The binder, an antibody Fv, covered a largely helical face of an HTH DtxR-type domain-containing protein from Geosporobacter, a surface rich in acidic side chains with some exposed hydrophobic ones.

Target: MTPDLESYLEEIYQMSLEKTTFTPREIGKRIQATPALLFRVLKRLHREGYIQYDRYGTIGLTNEGKSLGKLIIKRNSILQEFLFIINSGSDPSEEAVLLESHLKASTIYAIENLVEFFKQEKDIMERFIRYCEIQREKKEE

Starting Fv: VH: EVQLQQSGAELVRPGASVKLSCTASGFTISNYIIHWVKQRPEQGLEWIGRIGPEKGDIRYAPKFQDKATITADTSSNTAYLQLSSLTSEDTAVYYCTRGLQSYGNALAYWGQGTTLTVSS VL: DIQMTQTTSSLSASLGDRVTISCRASQDVSFNANWYQQKPDGTVKLLIYYSYFLQSGVPSRFSGSGSGTDYSLTISNLEQEDIATYFCQQGFFPRLTFGGGTKLEIK

This is the structural model for those sequences.
């Protein structure tokens, strides 16, 4: 799955939390796609088993699509938190998508453990963030 | 000092277009996420969209996809919000904001706002 | 999109009071909640980011807390300059959303 296709499935998963089925037009507005791009995205998601059509052309996620969408969101959240904690200086929402698609599952799981440790040890997290800010200030001098 | 200076108030007719500007000082606009936010009279804040650093990747809220066009000009250090096919629903104050460097979705610096009035 | 709900639209309190403003997200935003102050003149400031970090230059009487879907902003020892409207905002997804705001007035 390419990073772009994963982000589109993530958007469709978010839509599925609000309602069960949606039209191609609704998806197109949500992902800000041209009709040509929308067609290619939906065709590929359908071919890979993540979406299904009813008789009237409305679209729903398959069980596989829901499971993958949920996993992508969870991993994206973990990676955004990681990027915030390490003070990466990048757009966390963009970089998290790229990281998710290029990292092994075992590495993302290790990062999850680190993020969850900091969330349980907030004093340590604050000290680490402060340390990173100081290091950034030194480098910019 | 980080500052965002927005263009002055606009009075326009329905059906017209308008282009609002946001000029940055104290930082290079292409190094940060710039967001645009709408606030109708006596209502809350609505996120319109953003333009990302370097590549200029643009995202819009679905409500504004067919209404708004966000651009930036690195040479003038200025971001722009263009609104088309204006109606009375577009009467609002429009803010540009800069994200916090370490968390681009926290809106750390705000312009003073531009008041747009759409009236016949 | 994630809805951010501030059920209290208006709040009155006395100088020196401890005031808590609540915000509920329609789904888990994993501490990615931010708080803003808008003064009557329209000036907007970031107060709290990532649920509990204090933005530079913001008085320490402001604090944030919460997790999952429930977040709050607390102002200890309320001052006259705190007359404002307070907004929560989720930063978890790229399409940012704001709460409806809580207008704080001093008796």
């Amino acid at each position: 799955m390419t990073p772009d296709l994963e982000s589109y499935l993530e958007e469709i998963y978010q839509m599925s939390l609000e309602k069960t089925t949606f039209t191609p037009r609704e998806i197109g507005k949500r992902i800000q796609a041209t009709p040509a791009l929308l067609f290619r995205v939906l065709k590929r998601l359908h071919r890979e088993g993540y979406i299904q059509y009813d008789r009237y052309g409305t679209i729903g996620l398959t069980n596989e699509g829901k499971s993958l969408g949920k996993l992508i969101i969870k991993r994206n959240s973990i990676l955004q938190e990681f990027l915030f904690i390490i003070n990466s200086g990048s757009d966390p929402s963009e970089e998290a998508v790229l990281l998710e698609s290029h990292l092994k599952a075992s590495t993302i799981y290790a990062i999850e453990n680190l993020v969850e440790f900091f969330k349980q040890e907030k004093d340590i997290m604050e000290r680490f963030i402060r340390y990173c800010e100081i290091q950034r200030e030194k480098k910019e001098e | 000092e980080v500052q965002l200076q927005q263009s002055g108030a606009e009075l326009v007719r329905p059906g017209a277009s308008v282009k609002l500007s946001c000029t940055a000082s104290g930082f290079t606009i292409s190094n940060y996420i710039i967001h645009w936010v709408k606030q109708r009279p006596e209502q809350g804040l609505e996120w319109i969209g953003r333009i990302g650093p370097e590549k200029g990747d643009i995202r819009y809220a679905p409500k504004f996809q067919d209404k708004a066009t966000i651009t930036a000009d690195t040479s003038s250090n200025t971001a722009y919000l263009q609104l088309s096919s204006l109606t009375s629903e577009d009467t609002a104050v429009y803010y540009c904001t800069r994200g916090l460097q370490s968390y681009g979705n926290a809106l750390a610096y705000w312009g003073q706002g531009t008041t747009l009035t759409v009236s016949s | 999109d994630i809805q951010m709900t501030q059920t209290t639209s208006s709040l009155s309190a006395s100088l020196g009071d401890r005031v808590t403003i609540s915000c509920r997200a329609s789904q888990d935003v994993s501490f990615n909640a931010n708080w803003y102050q808008q003064k009557p003149d329209g000036t907007v400031k970031l107060l709290i980011y990532y649920s509990y970090f204090l933005q530079s230059g913001v008085p320490s009487r402001f604090s944030g807390s919460g997790s999952g879907t429930d977040y709050s902003l607390t102002i200890s020892n309320l001052e006259q300059e705190d007359i404002a409207t307070y907004f929560c905002q989720q930063g978890f997804f790229p399409r940012l959303t704001f709460g409806g705001g809580t207008k704080l007035e001093i008796k």

All structures and binding outcomes here came from computation, not experiment. Binder residues carry H: or L: for the heavy or light chain, numbered sequentially along each, and target residues have no prefix. Initially, light-chain aromatics lay against Phe84, Met125 and Ile129, while H:Arg50 paired with Asp91 and L:Arg95 with Glu11.

The first variant combined H:S102Y and L:F93S. In CDR-H3, H:Ser102 had no stable contact; in CDR-L3, L:Phe93 rested on Ile73. The pair was predicted to hinder binding. No reliable pose emerged, so the cause remained unclear.

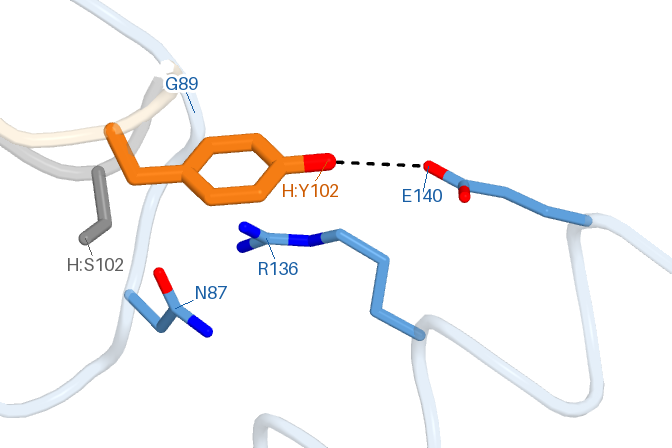
H:S102Y near Asn87, Gly89 and Arg136, with the old side chain gray, the new one orange and target residues blue. Only one of the repeated predictions is pictured each time, with dashes for its possible hydrogen bonds; a bond that most other predictions lack is treated as absent in the text.

L:Y52R and L:F53K replaced two CDR-L2 aromatics, the first lying on Lys122 and Met125, the second on Glu126 and Ile129. In predicted binding, this was a step back from the starting design. The model could not place the binder confidently; perhaps flexible cations were poor substitutes for rings on this partly hydrophobic patch.

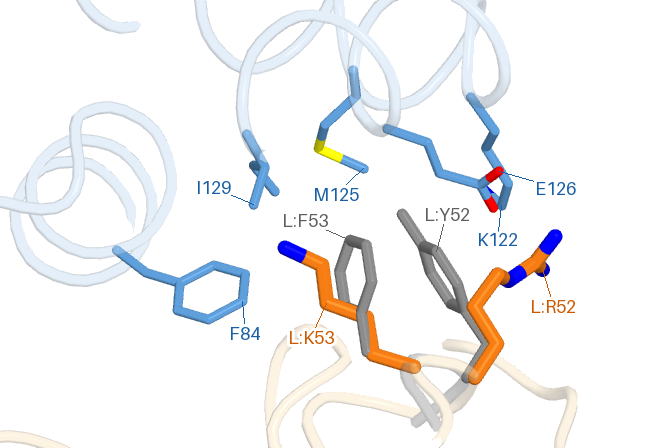
L:Y52R and L:F53K laid onto the earlier pose, with Lys122, Met125, Glu126 and Ile129.

H:S102R and H:G104K changed two CDR-H3 residues without steady contacts. This variant was predicted to bind tighter and became the best design so far. H:Arg102 hydrogen-bonded to the Gly89 backbone, although near the like charge of Arg136. H:Lys104 formed a salt bridge with Glu94 and a backbone hydrogen bond to Asp91. The pose shifted, breaking the H:Arg50–Asp91 pair, but the new hold on this acidic loop and helix apparently more than compensated.

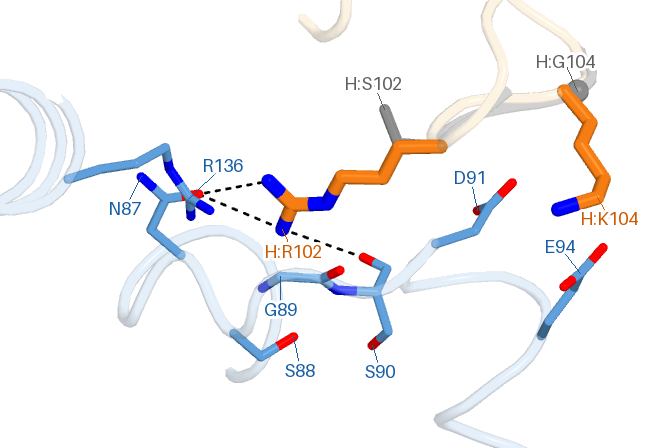
H:S102R and H:G104K with Gly89, Asp91, Glu94 and Arg136, the old binder laid onto the new pose.

Next came H:Y103S and L:F93R. H:Tyr103 sat on Pro92, and L:Phe93 now leaned on Gln14. Predicted affinity improved, and both swaps were kept. H:Ser103 only grazed Asp91, while L:Arg93 formed salt bridges with Glu10 and Glu11. H:Arg102 also reached Glu133, though L:Arg95 lost Glu11. Better charge matching seemed the likely reason, but neither swap was tested alone.

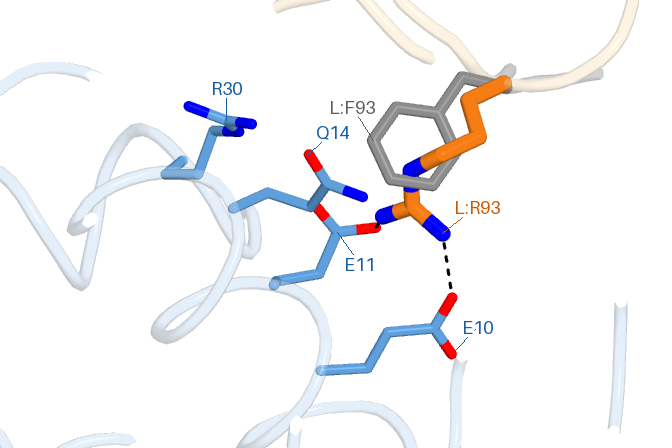
L:F93R with Glu10, Glu11, Gln14 and Arg30.

H:K104E and L:F53W altered the lysine holding Asp91 and Glu94 and the ring now touching Phe84, Asn87 and Ile129. This binder was predicted to fall far short of the best design so far. It had no dependable pose. A carboxylate facing two acids would plausibly be repelled, and the larger indole may also have fitted poorly.

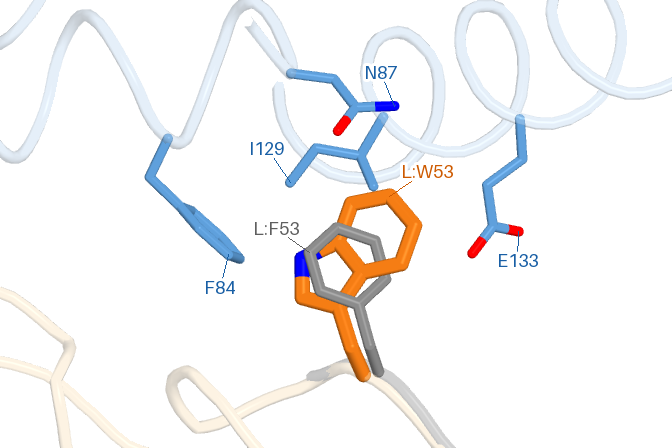
L:F53W with Phe84, Asn87, Ile129 and Glu133.

L:F31Y and L:F92Y each added a hydroxyl. In CDR-L1, L:Phe31 lay against Glu81, Phe84 and Met125; L:Phe92 lay against Ser77 and Gln80. Together they were predicted to hinder binding severely. The pose moved: L:Tyr31 turned to Lys119, L:Tyr92 kept Gln80, and CDR-H3 lost hydrogen bonds to Asn87 and Asp91. One or both sites may have lacked room for a polar tip.

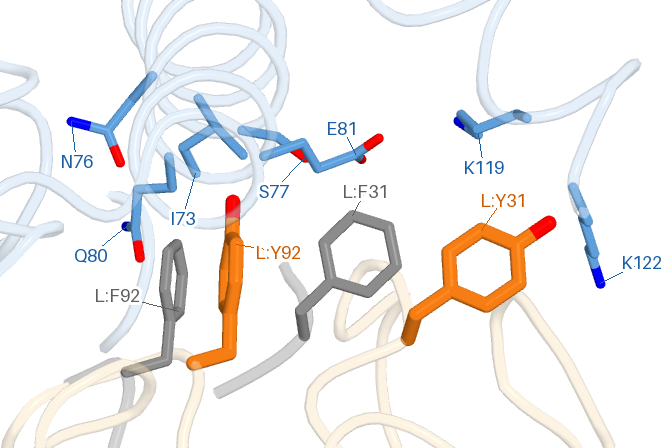
L:F31Y and L:F92Y with Ser77, Gln80, Glu81 and Lys119.

H:Q101E and L:P94K replaced a glutamine that just brushed Asp91 and a proline with no lasting contact. In modelled binding this was an advance, and both swaps were carried forward. H:Glu101 remained marginal, whereas L:Lys94 hydrogen-bonded to Ser7 and paired with Glu11, which L:Arg93 gave up. Elsewhere, L:Tyr50 gained hydrogen bonds to Asp91 and the Ser93 backbone. The contacts pointed toward the lysine without isolating its effect.

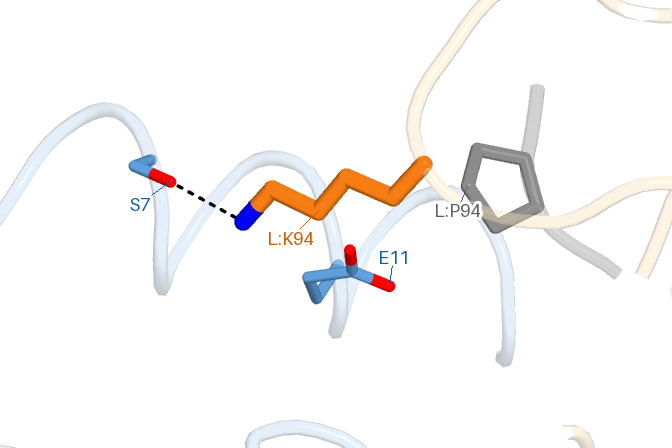
L:P94K with Ser7 and Glu11.

H:I33Y and H:K55S changed a CDR-H1 residue at the fringe of Glu94 and a CDR-H2 residue with no steady partner. The variant was predicted to bind about as well as the best design so far, which stayed in place. H:Tyr33 hydrogen-bonded to Glu94, and H:Ser55 remained unengaged. An exposed hydrogen bond may merely have replaced one to water.

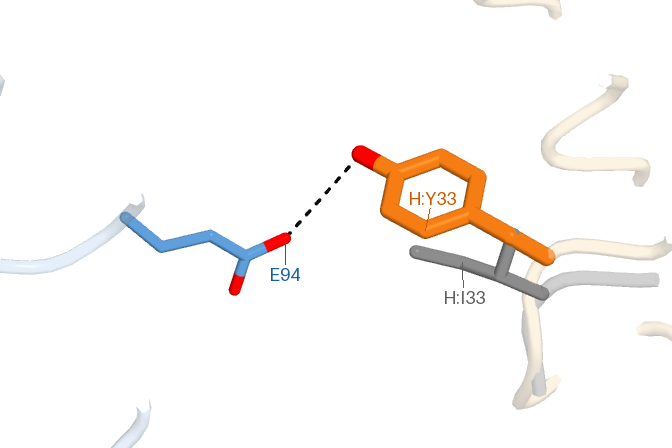
H:I33Y with Glu94.

L:K94S and L:R95K changed two neighbors that both paired with Glu11; the lysine also bonded to Ser7, and the arginine lay against Arg30. Predicted affinity fell. L:Ser94 made no stable contact, and L:Lys95 bonded to the Arg30 backbone while still facing its positive charge. Losing both salt bridges to Glu11 probably accounted for the drop.

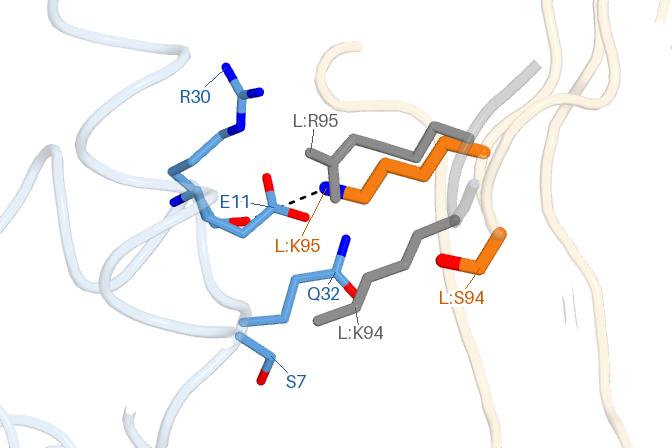
L:K94S and L:R95K with Ser7, Glu11 and Arg30.

L:Y50K and L:Y52S replaced the tyrosines flanking Phe84. L:Tyr50 also touched Pro92, Asp91 and Ser93, and L:Tyr52 covered Glu126 and Ile129. This binder was predicted to do far worse than the best design so far. L:Lys50 retained only Phe84, L:Ser52 lost contact, and the pose shifted. The rings had probably supplied packing that these side chains could not.

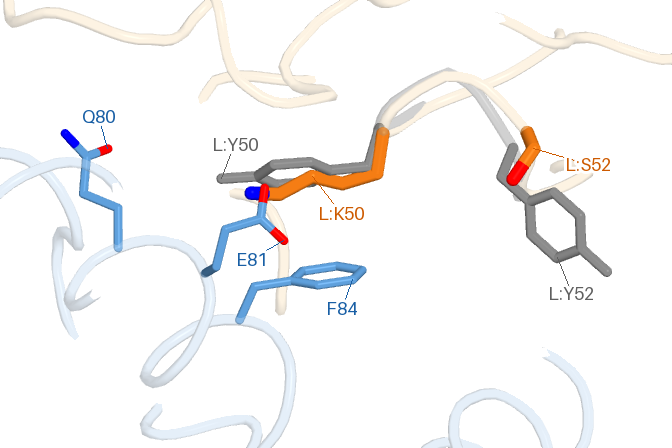
L:Y50K and L:Y52S with Gln80, Glu81 and Phe84, the old binder laid onto the new pose.

L:D28H and L:G91Q changed an aspartate close to the like-charged Glu81 and a glycine that skimmed Ser93. The pair was predicted to weaken binding greatly. Neither new residue engaged the target, and CDR-H3 lost its hydrogen bonds to Asn87 and Asp91. The local contacts did not explain this, though replacing the glycine may have distorted CDR-L3.

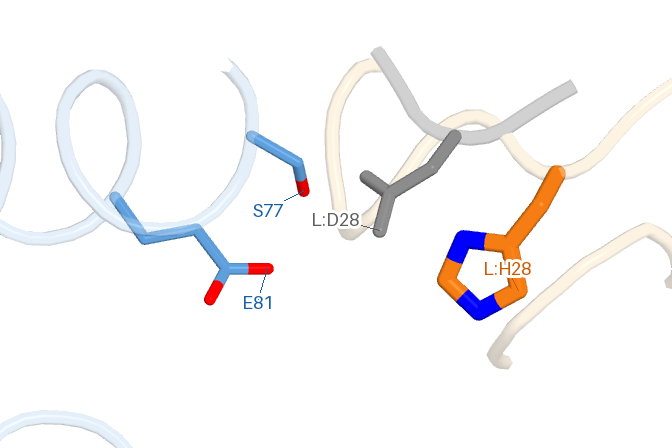
L:D28H with Ser77 and Glu81.

H:R102M and L:F31N replaced the arginine spanning Asn87, Gly89 and Glu133 and the ring on Glu81, Phe84 and Met125. For predicted binding, this was a setback. In a shifted pose, H:Met102 touched Glu133 without a salt bridge, and L:Asn31 scarcely reached Glu81 and Lys119. Lost charge pairing and lost packing could both have contributed.

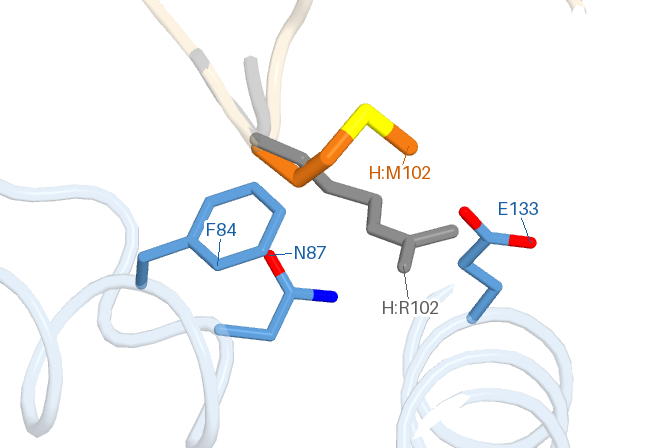
H:R102M with Phe84, Asn87 and Glu133, the old binder laid onto the new pose.

H:R102L and L:R95Q neutralized the arginines paired with Glu133 and Glu11, respectively. The variant was predicted to bind more weakly than the best design so far. H:Leu102 kept only Gly89, L:Gln95 hardly met Arg30, and L:Tyr50 lost its hydrogen bonds. The salt bridges had apparently been worth more than relief from the nearby positive charges of Arg136 and Arg30.

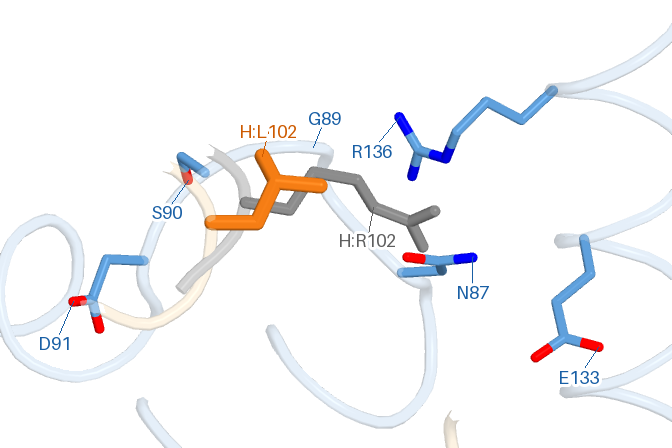
H:R102L with Asn87, Gly89, Glu133 and Arg136.

L:S30T and L:Y52T put threonine in place of a serine that hydrogen-bonded to Ser77 and touched Glu81, and of the tyrosine over Phe84, Glu126 and Ile129. Predicted affinity dropped sharply. The binder shifted, L:Thr30 touched Ser77 without the hydrogen bond, and L:Thr52 found no partner. Like serine earlier, threonine at L:52 was probably too short.

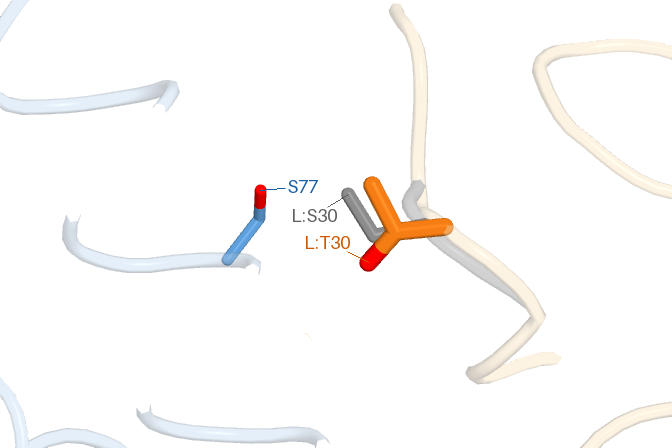
L:S30T with Ser77, the old binder laid onto the new pose.

L:F31Y and L:F53H changed two rings bordering Phe84; the first also met Glu81 and Met125, the second Asn87 and Ile129. This binder was predicted to trail the best design so far by a wide margin. L:Tyr31 lost Met125, L:His53 only brushed Phe84, and L:Tyr52 slipped off Ile129. More polar rings seemed ill suited to this hydrophobic cluster.

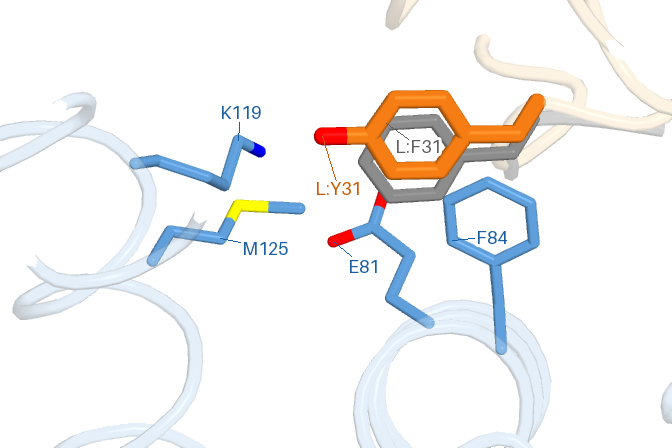
L:F31Y with Glu81, Phe84, Lys119 and Met125.

H:R102G and H:N105R moved an arginine along CDR-H3. H:Arg102 held Asn87, Gly89 and Glu133, while H:Asn105 lightly touched Asp91 and Ser93. The swaps were predicted to hinder binding. H:Gly102 made only glancing contacts, and H:Arg105 rested on Ser93 without a salt bridge, suggesting that the placement of the charge mattered.

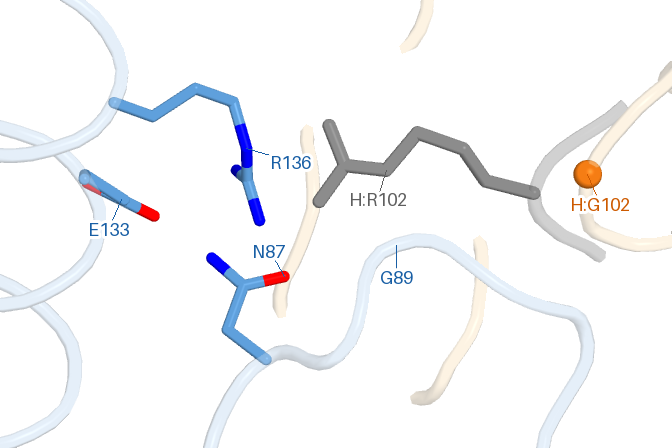
H:R102G with Asn87, Gly89, Glu133 and Arg136.

The overall best design was the seventh variant, carrying H:Q101E, H:S102R, H:Y103S, H:G104K, L:F93R and L:P94K. It was predicted to bind far better than the start, with moderate confidence in its interface.

Final Fv: VH: EVQLQQSGAELVRPGASVKLSCTASGFTISNYIIHWVKQRPEQGLEWIGRIGPEKGDIRYAPKFQDKATITADTSSNTAYLQLSSLTSEDTAVYYCTRGLERSKNALAYWGQGTTLTVSS VL: DIQMTQTTSSLSASLGDRVTISCRASQDVSFNANWYQQKPDGTVKLLIYYSYFLQSGVPSRFSGSGSGTDYSLTISNLEQEDIATYFCQQGFRKRLTFGGGTKLEIK

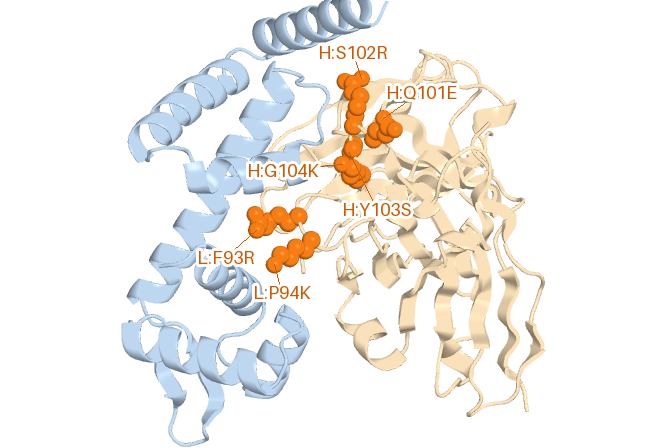
The final complex, target pale blue and binder pale orange, with side chains that differ from the start as orange spheres.

Because swaps came in pairs, their individual contributions remained inferences. The predictions favored long, positive side chains placed to reach the target's acids: H:Arg102 at Glu133, H:Lys104 at Glu94, L:Arg93 at Glu10, and L:Lys94 and L:Arg95 at Glu11. Around Phe84, Met125 and Ile129, they favored the existing aromatics, with phenylalanine at L:31 and L:53 and tyrosine at L:50 and L:52. They also favored retaining L:Ser30 and L:Phe92 beside Ser77, along with L:Gly91. They argued against shrinking those rings or making them more polar, removing paired positive charges, or facing Asp91 and Glu94 with an acid at H:104.